# Substitutions in a nanobody against an ArsR-type helix-turn-helix protein

The target was an ArsR-type helix-turn-helix domain-containing protein from the Haloferacaceae, a family of salt-loving archaea. Its binding site combined the exposed edge of a β-strand with neighbouring helices bearing leucines and arginines.

Target sequence: MQTGLSRTPSDTSPPETLAPLVLDALADRTSRRMLTTLRESRDPMTAQELSAVCDVPLSTTYRKLERLTDARLVEETLQLRAAGTHTNQYRAKVESVTLQLDGDEAVELTALGGD

Starting nanobody (VHH) sequence: DVQLVESGGGLVQPGGSLRLSCAASGFTVSDYNMGWFRQAPGKEREFIGSITAGFPILFYAVSEKGRFTISRDNSKNTLYLQMNSLRPEDTAVYYCAAGDSDDYFSFDYWGQGTLVTVSS

Co-folded model of the target and the binder:
């Protein structure tokens, strides 16, 4: 039986605690738009770029990116720019999310590879 | 102008497979929440599953776990339902539905349905 307490190298099931984070993140329309924008972009985007494209204030953009990252829907990477500065960039980590509508059962998250 | 036309239904033996198609016109399938429903004789219309507008979030009813798969092909403006391991209780008229609201389970547009009969 999968628990949410620890993960081992042989554990292929998502933690039970991940499903609530995914549901929370996806309940928000703005977060879904941001995720769509990131999915359609082949290159990672900075929060500033995403804020401008989605017409969402930057502070809101950072908060939603944090929730999307915690839900493992978005990946944050640190990119070293030519001037030696670091910039956080974001990309969609999944192509789709699959949810099984089950009374008290866990929600399944499926990552589909490719486009 | 919104139209949904289902096709691909027919007679199939238990254990068989069918792929249903829902050709959409008057809108782009990726801009709408799209769903599949079915109605067996004497029963209420039953939700099978859906796929959201934009970023794909797929919802499946528990009774169909693992047997049915929803997909869409934006180049053909078509929604699909792949049905595997069919059983006689899957006999029903299958309906495609579309909604343009933020409510994932509110569907305003419906096709006329395609009949699937699972019988030996």
């Amino acid at each position: 039986m999968q628990t949410g307490l620890s993960r081992t190298p042989s554990d292929t099931s998502p933690p039970e605690t991940l499903a609530p984070l995914v549901l929370d993140a996806l309940a928000d329309r703005t977060s879904r738009r941001m995720l769509t924008t990131l999915r359609e972009s082949r290159d990672p985007m900075t929060a500033q770029e995403l804020s401008a494209v989605c017409d969402v204030p930057l502070s809101t953009t950072y908060r939603k990116l944090e929730r999307l990252t915690d839900a493992r829907l978005v990946e944050e990477t640190l990119q070293l720019r030519a001037a030696g500065t670091h910039t956080n960039q974001y990309r969609a980590k999944v192509e789709s999310v699959t949810l099984q509508l089950d009374g008290d059962e866990a929600v399944e998250l499926t990552a589909l590879g490719g486009d | 102008d919104v139209q949904l036309v289902e096709s691909g239904g027919g007679l199939v033996q238990p254990g068989g497979s069918l792929r249903l198609s829902c050709a959409a016109s008057g809108f782009t399938v990726s801009d709408y929440n799209m769903g599949w429903f079915r109605q067996a004789p004497g029963k209420e219309r039953e939700f099978i599953g859906s796929i959201t507008a934009g970023f794909p979030i797929l919802f499946y009813a528990v009774s169909e776990k693992g047997r049915f798969t929803i997909s869409r092909d934006n180049s053909k403006n078509t929604l699909y339902l792949q049905m595997n391991s069919l059983r006689p209780e899957d006999t029903a008229v299958y309906y495609c539905a579309a909604g343009d609201s933020d409510d994932y389970f509110s569907f305003d547009y419906w096709g006329q349905g395609t009949l699937v009969t699972v019988s030996s």

Structures and effects on binding were computed rather than measured, with each outcome resting on a model's assessment of the interface. Residues are numbered sequentially along each chain, not by an antibody convention.

In the starting design, the binder's CDR2 loop and adjoining framework ran alongside the target strand, forming backbone hydrogen bonds with its Val97, Leu99 and Leu101. The binder's CDR3 loop reached target Leu26, Arg29 and Arg32 in the helices. Each variant was made from, and compared with, the best design so far, called the parent.

## Pro56 to Asn, Ile57 to Lys and Tyr104 to Glu

Placed together in the parent, Pro56 to Asn, Ile57 to Lys and Tyr104 to Glu shifted predicted binding very unfavorably. Binder Pro56 had rested against target Arg39 and Ser96, while binder Ile57 lay among target Leu26, Val97 and Leu99. Binder Tyr104 had hydrogen-bonded to target Arg32 and the Leu26 backbone.

The variant could not be placed reliably on the target. Burying a lysine among nonpolar side chains was a plausible cost, but the three effects could not be separated. The parent was kept.

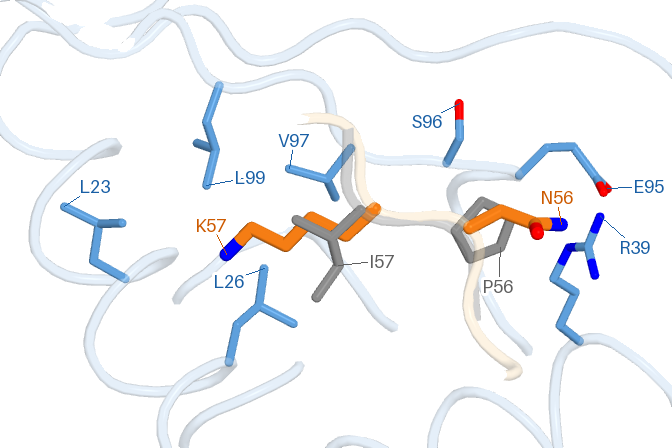
Pro56 to Asn and Ile57 to Lys, overlaid on the parent's pose near target Leu26, Arg39, Val97 and Leu99, with old side chains gray, new ones orange and target residues blue. Each close-up shows one of several predicted models, with close polar atoms joined by dashes; only those that persist from model to model count as bonds in the text.

## Ile57 to Trp

Were Ile57 to Trp adopted, the target was expected to be held far more weakly. The isoleucine, in CDR2, had fitted between target Leu26 on the helix and Val97 and Leu99 on the strand. With tryptophan, no dependable arrangement emerged. Both residues are hydrophobic, so the likely difficulty was fitting a broad, rigid indole into that space. Ile57 was retained.

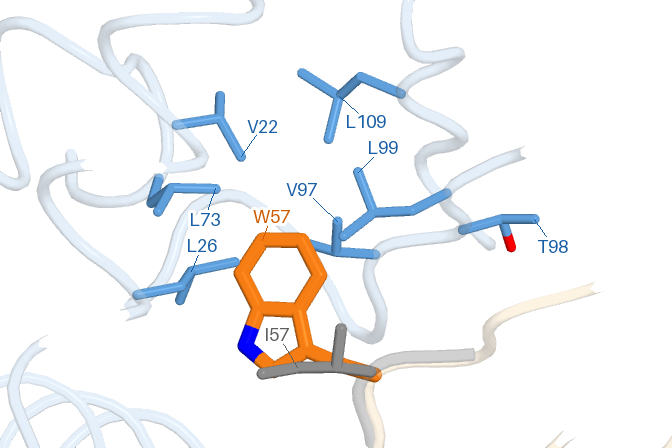
Ile57 to Trp, overlaid on the parent's pose among target Leu26, Val97 and Leu99.

## Phe55 to Gly

For Phe55 to Gly, the computed call was that binding went sharply down. This CDR2 ring had bridged target Leu35 and Arg39 in the helix and the stretch from Val94 to Val97, while its backbone hydrogen-bonded to target Thr36. The glycine variant had no well-defined position, probably because it removed this packing and loosened the loop. It was discarded.

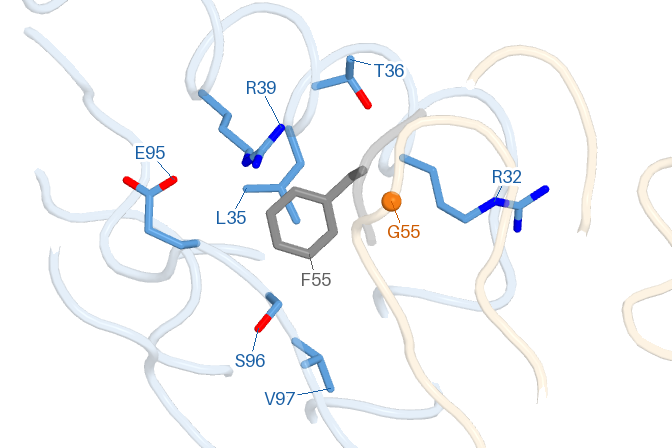
Phe55 to Gly, overlaid on the parent's pose beside target Leu35, Thr36, Arg39 and Val97.

## Phe55 to Leu

The binder was changed by Phe55 to Leu, and a large predicted impairment followed. Leucine preserved hydrophobic character, yet the modelled complex was too uncertain to interpret. By inference, the space between target Leu35, Arg39 and Val97 needed the reach or flat face of a ring, which a shorter, branched side chain could not supply. Phe55 stayed.

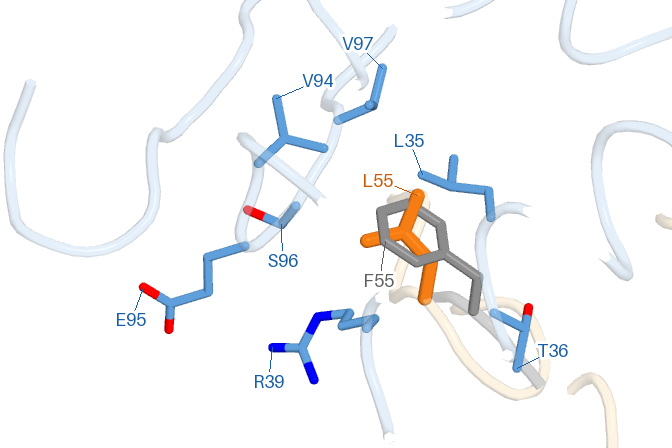
Phe55 to Leu, with target Leu35, Arg39, Val94 and Val97.

## Phe55 to Tyr, Pro56 to Glu and Leu58 to Thr

With Phe55 to Tyr, Pro56 to Glu and Leu58 to Thr, the binder was predicted to hold the target far less firmly. In the parent, the backbones of Pro56 and Leu58 had paired with the target strand, and the leucine side chain had covered target Thr98. All three substitutions made CDR2 more polar, which may have weakened its packing. No trustworthy structure was available to test this, and none was carried forward.

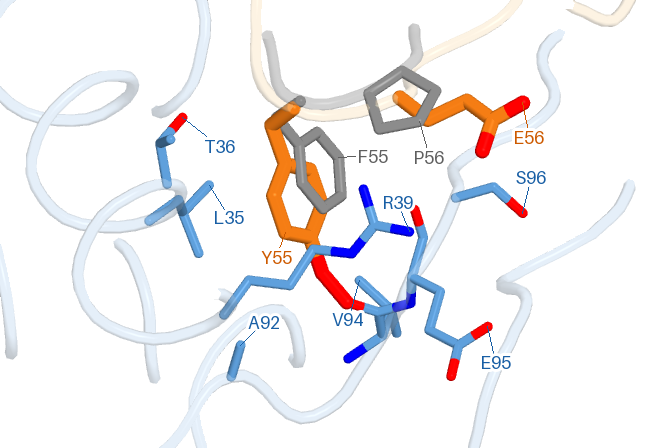
Phe55 to Tyr and Pro56 to Glu, with target Leu35, Arg39, Glu95 and Ser96.

## Pro56 to Gly

Upon substitution of Pro56 to Gly, the complex was predicted to form far less readily. The proline had touched target Arg39 and Ser96 and shared a backbone hydrogen bond with target Val97. Glycine could in principle make that bond, but its placement remained unresolved. Loss of side-chain contact and added flexibility at the start of the paired strand were both reasonable explanations. The parent stood.

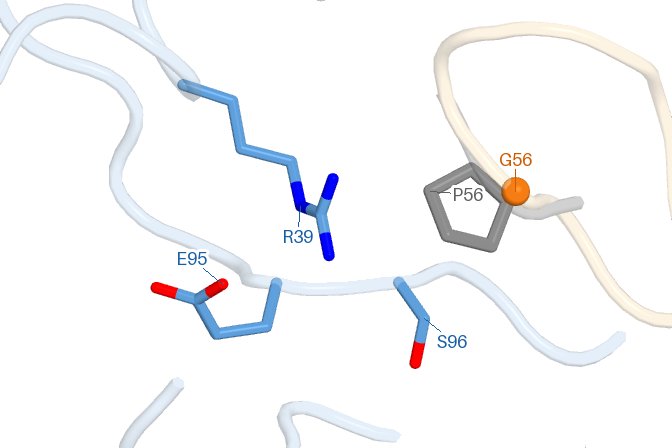
Pro56 to Gly, overlaid on the parent's pose near target Arg39, Glu95 and Ser96.

## Ile57 to Trp, Phe59 to Leu and Tyr104 to Trp

Introducing Ile57 to Trp, Phe59 to Leu and Tyr104 to Trp caused a large unfavorable shift in computed binding. Binder Phe59 had lain against target Leu99 and Leu101, continuing the nonpolar surface begun by binder Ile57. The new contacts could not be assigned. Because Ile57 to Trp had been very damaging alone, this result said little about its two companions. The combination was dropped.

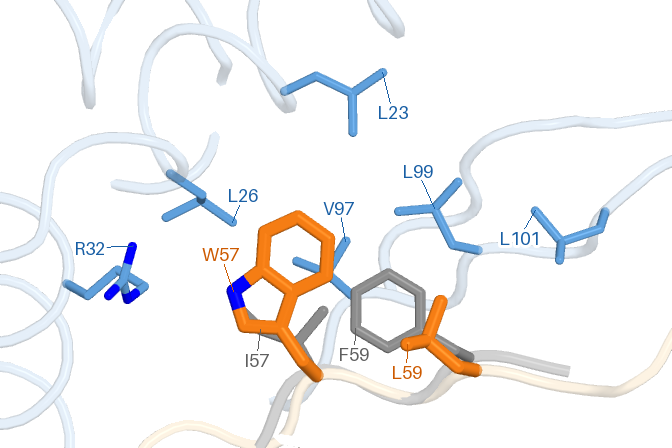
Ile57 to Trp and Phe59 to Leu, with target Leu23, Leu26, Leu99 and Leu101.

## Pro56 to Arg, Phe59 to Asn and Phe105 to Lys

Adopting Pro56 to Arg, Phe59 to Asn and Phe105 to Lys would, by prediction, leave the target much more weakly held. Binder Phe59 in CDR2 and Phe105 in CDR3 had converged on target Leu101. Polar replacements probably suited that leucine poorly, and the new arginine may have been repelled by target Arg39. These remained conjectures, since no convincing complex was obtained, and the parent was unchanged.

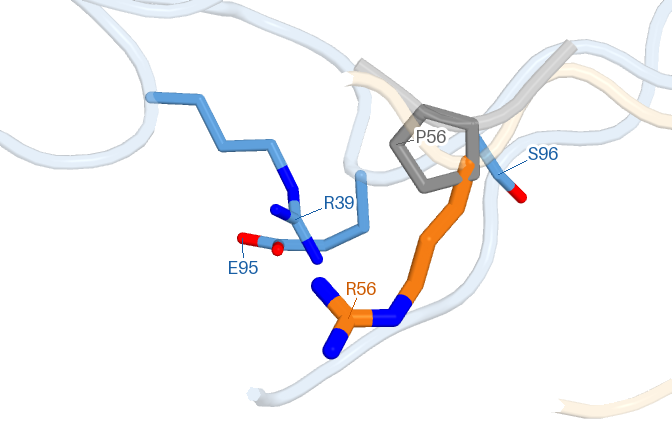
Pro56 to Arg, overlaid on the parent's pose near target Arg39, Glu95 and Ser96.

## Phe55 to Trp

The prediction for Phe55 to Trp was that binding went down. It was unclear whether the indole could occupy the phenyl ring's place between target Leu35, Arg39 and the strand, because the variant's position was uncertain. The penalty was smaller than with glycine or leucine, suggesting that an aromatic ring helped but that phenylalanine was the better size. Phe55 was again retained.

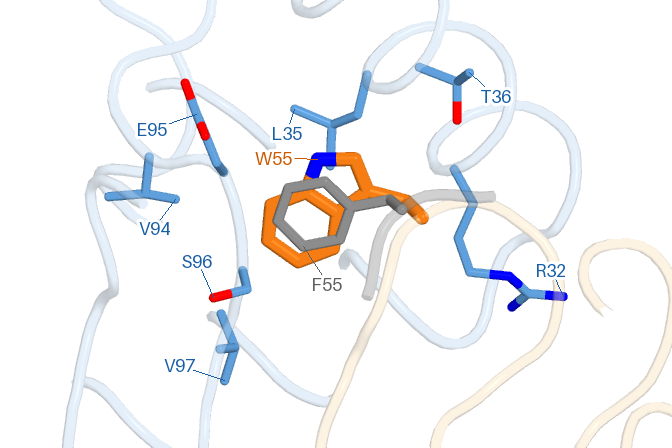
Phe55 to Trp, with target Arg32, Leu35, Val94 and Val97.

## Gly54 to Asp

Changing Gly54 to Asp had essentially no net effect on predicted binding. The CDR2 glycine had only grazed target Thr36, whereas the aspartate lay against target Arg29 and formed a salt bridge with it. Binder Phe55 also gained contact with target Arg32.

Farther along, the backbones of binder Tyr60 and Ala61 lost their hydrogen bonds to target Gln100, and binder Val62 lost its backbone bond to target Leu101. Gains at the helix may thus have been offset along the strand. The substitution was not kept.

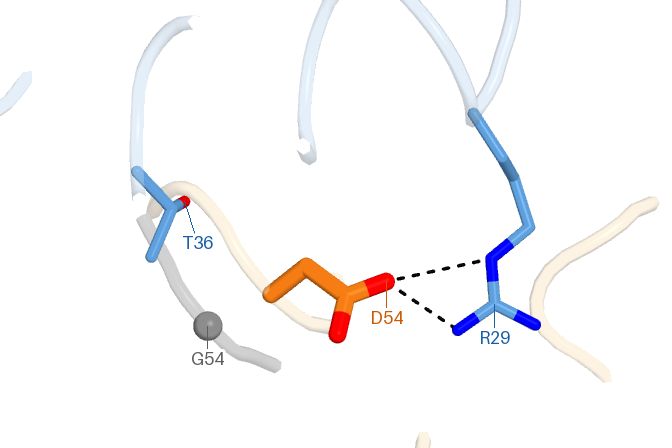
Gly54 to Asp, with target Arg29 and Thr36.

## Leu58 to Val, Tyr104 to Glu and Phe105 to Asp

With Leu58 to Val, Tyr104 to Glu and Phe105 to Asp, the modelled binder held the target much less firmly. Valine shortened the side chain over target Thr98, while carboxylates replaced the CDR3 rings that had met target Arg32 and Leu101. Acidic residues can complement arginines, but a charge beside target Leu101 was probably costly. No reliable geometry identified the cause, and the variant was set aside.

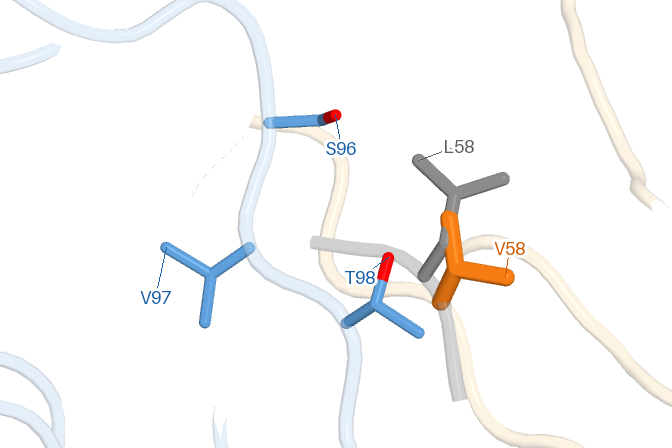
Leu58 to Val, with target Ser96, Val97 and Thr98.

## Asp102 to Trp

Upon changing binder Asp102 to Trp, the complex was expected to form less readily. The CDR3 aspartate had made a salt bridge with target Arg29, which the tryptophan scarcely reached. An indole can stack against arginine, but here it apparently offered little in exchange for the charge pair. The aspartate was preserved.

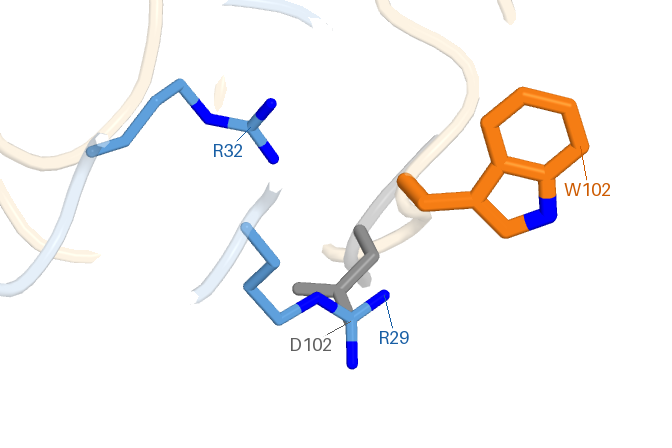
Binder Asp102 to Trp, with target Arg29 and Arg32.

## Phe55 to Tyr, Phe59 to Tyr and Asp102 to Gln

For the binder substitutions Phe55 to Tyr, Phe59 to Tyr and Asp102 to Gln, computed binding was steeply down. The tyrosines added hydroxyl groups to rings that had faced target Leu35 and Val94, and Leu99 and Leu101, respectively. Glutamine removed the charge paired with target Arg29. As with the earlier variant containing Tyr55, no clear binding mode emerged. A poorly tolerated hydroxyl would fit both results, although neither isolated it. The parent remained.

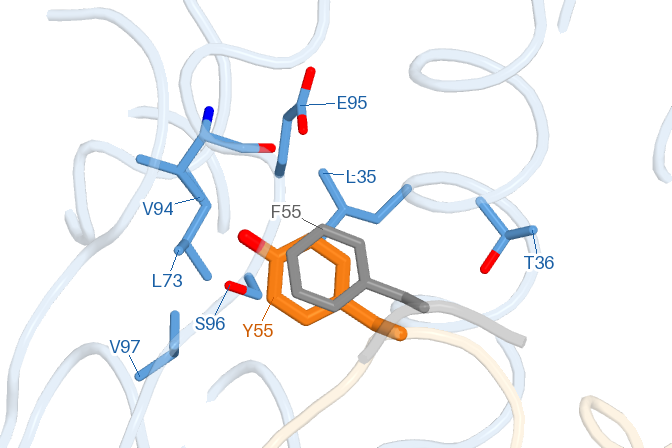
Phe55 to Tyr, with target Leu35, Leu73, Val94 and Val97.

## Tyr104 to Trp

Tyr104 to Trp, placed alone in the parent, shifted predicted binding favorably. The CDR3 tyrosine had leaned on target Arg32 and hydrogen-bonded to it and to the target Leu26 backbone. Tryptophan gave up these interactions and settled against target Leu23, Leu26 and Ala27. Covering this nonpolar helical patch seemed to outweigh the lost bonds, a benefit that had been hidden in the combination containing Ile57 to Trp. This variant became the parent.

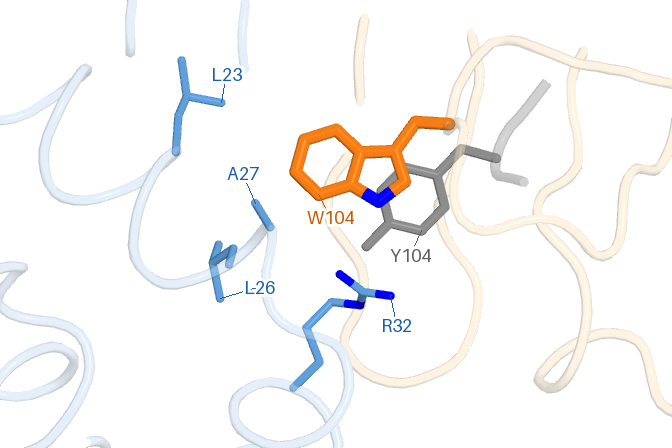
Tyr104 to Trp, with target Leu23, Leu26, Ala27 and Arg32.

## Pro56 to Val, Leu58 to Tyr and Trp104 to Leu

Were Pro56 to Val, Leu58 to Tyr and Trp104 to Leu adopted, the target was expected to be held far more tightly. Binder Val56 kept the contact with target Ser96 and the backbone bond to Val97, but no longer touched Arg39. Binder Tyr58, like the leucine, covered target Thr98 and paired with Val97 and Leu99. Binder Leu104 left the tryptophan's patch for target Arg32.

Elsewhere, binder Val62 exchanged contact with target Gln100 for Val107, and binder Asp102 added packing against target Arg29. The backbone bonds from binder Tyr60 and Ala61 to target Gln100 disappeared.

These contacts did not readily explain so large a gain. Valine and tyrosine both favor β-structure and may have steadied the paired strand, but no single substitution could be credited. All three passed into the new parent.

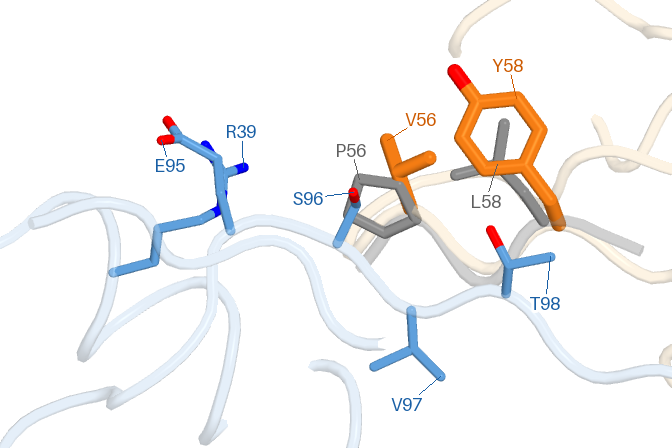
Leu58 to Tyr and Pro56 to Val, with target Arg39, Ser96, Val97 and Thr98.

## Tyr58 to Ile, Phe59 to Trp and Phe105 to Tyr

The computed call for Tyr58 to Ile, Phe59 to Trp and Phe105 to Tyr was that binding fell greatly. Binder Tyr58 had lain over target Thr98, and binder Phe59 had nestled among target Leu23, Leu99 and Leu101, sharing the last with binder Phe105. A bulkier ring or an added hydroxyl may have disturbed this leucine cluster, but the variant's orientation was too doubtful to tell. The parent was kept.

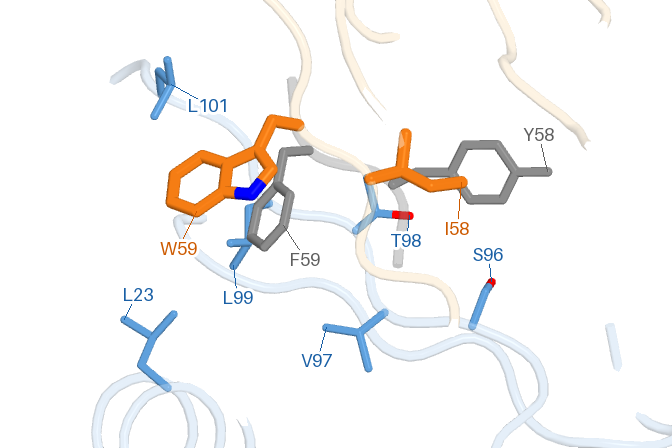
Tyr58 to Ile and Phe59 to Trp, with target Leu23, Thr98, Leu99 and Leu101.

## The final design

The best design carried Pro56 to Val, Leu58 to Tyr and Tyr104 to Leu relative to the start. Its predicted binding was far better, and its interface was modelled with confidence.

Final sequence: DVQLVESGGGLVQPGGSLRLSCAASGFTVSDYNMGWFRQAPGKEREFIGSITAGFVIYFYAVSEKGRFTISRDNSKNTLYLQMNSLRPEDTAVYYCAAGDSDDLFSFDYWGQGTLVTVSS

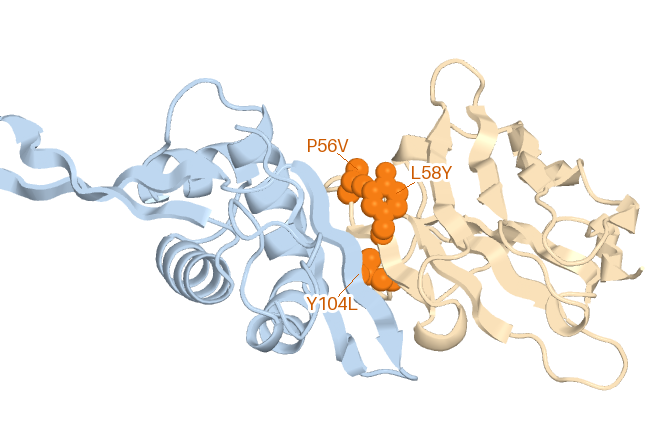
The whole final complex, with the target pale blue, the binder pale orange and side chains that differ from the start as orange spheres.

## What this target wants from a binder

The predictions favored a binder whose residues 56 to 62 paired, backbone to backbone, with target Val97, Leu99 and Leu101. Hydrophobic side chains of the appropriate size supported this pairing. Binder position 55 did best with phenylalanine, between target Leu35, Arg39 and the strand, and position 57 with isoleucine, beside target Leu26. Binder Phe59 and Phe105 covered target Leu101, although neither was varied alone.

In CDR3, the predictions favored aspartate at binder position 102, opposite target Arg29, and a hydrophobic residue at 104, where tyrosine's hydrogen bonds were dispensable. Binder Val56, Tyr58 and Leu104 were favored as a set.

The binder substitutions to avoid were glycine, leucine or tryptophan at 55, glycine at 56, and tryptophan at 57 or 102. Combinations that put charged residues on the binder's nonpolar contact surface also fared poorly, and an extra salt bridge from position 54 brought no predicted advantage.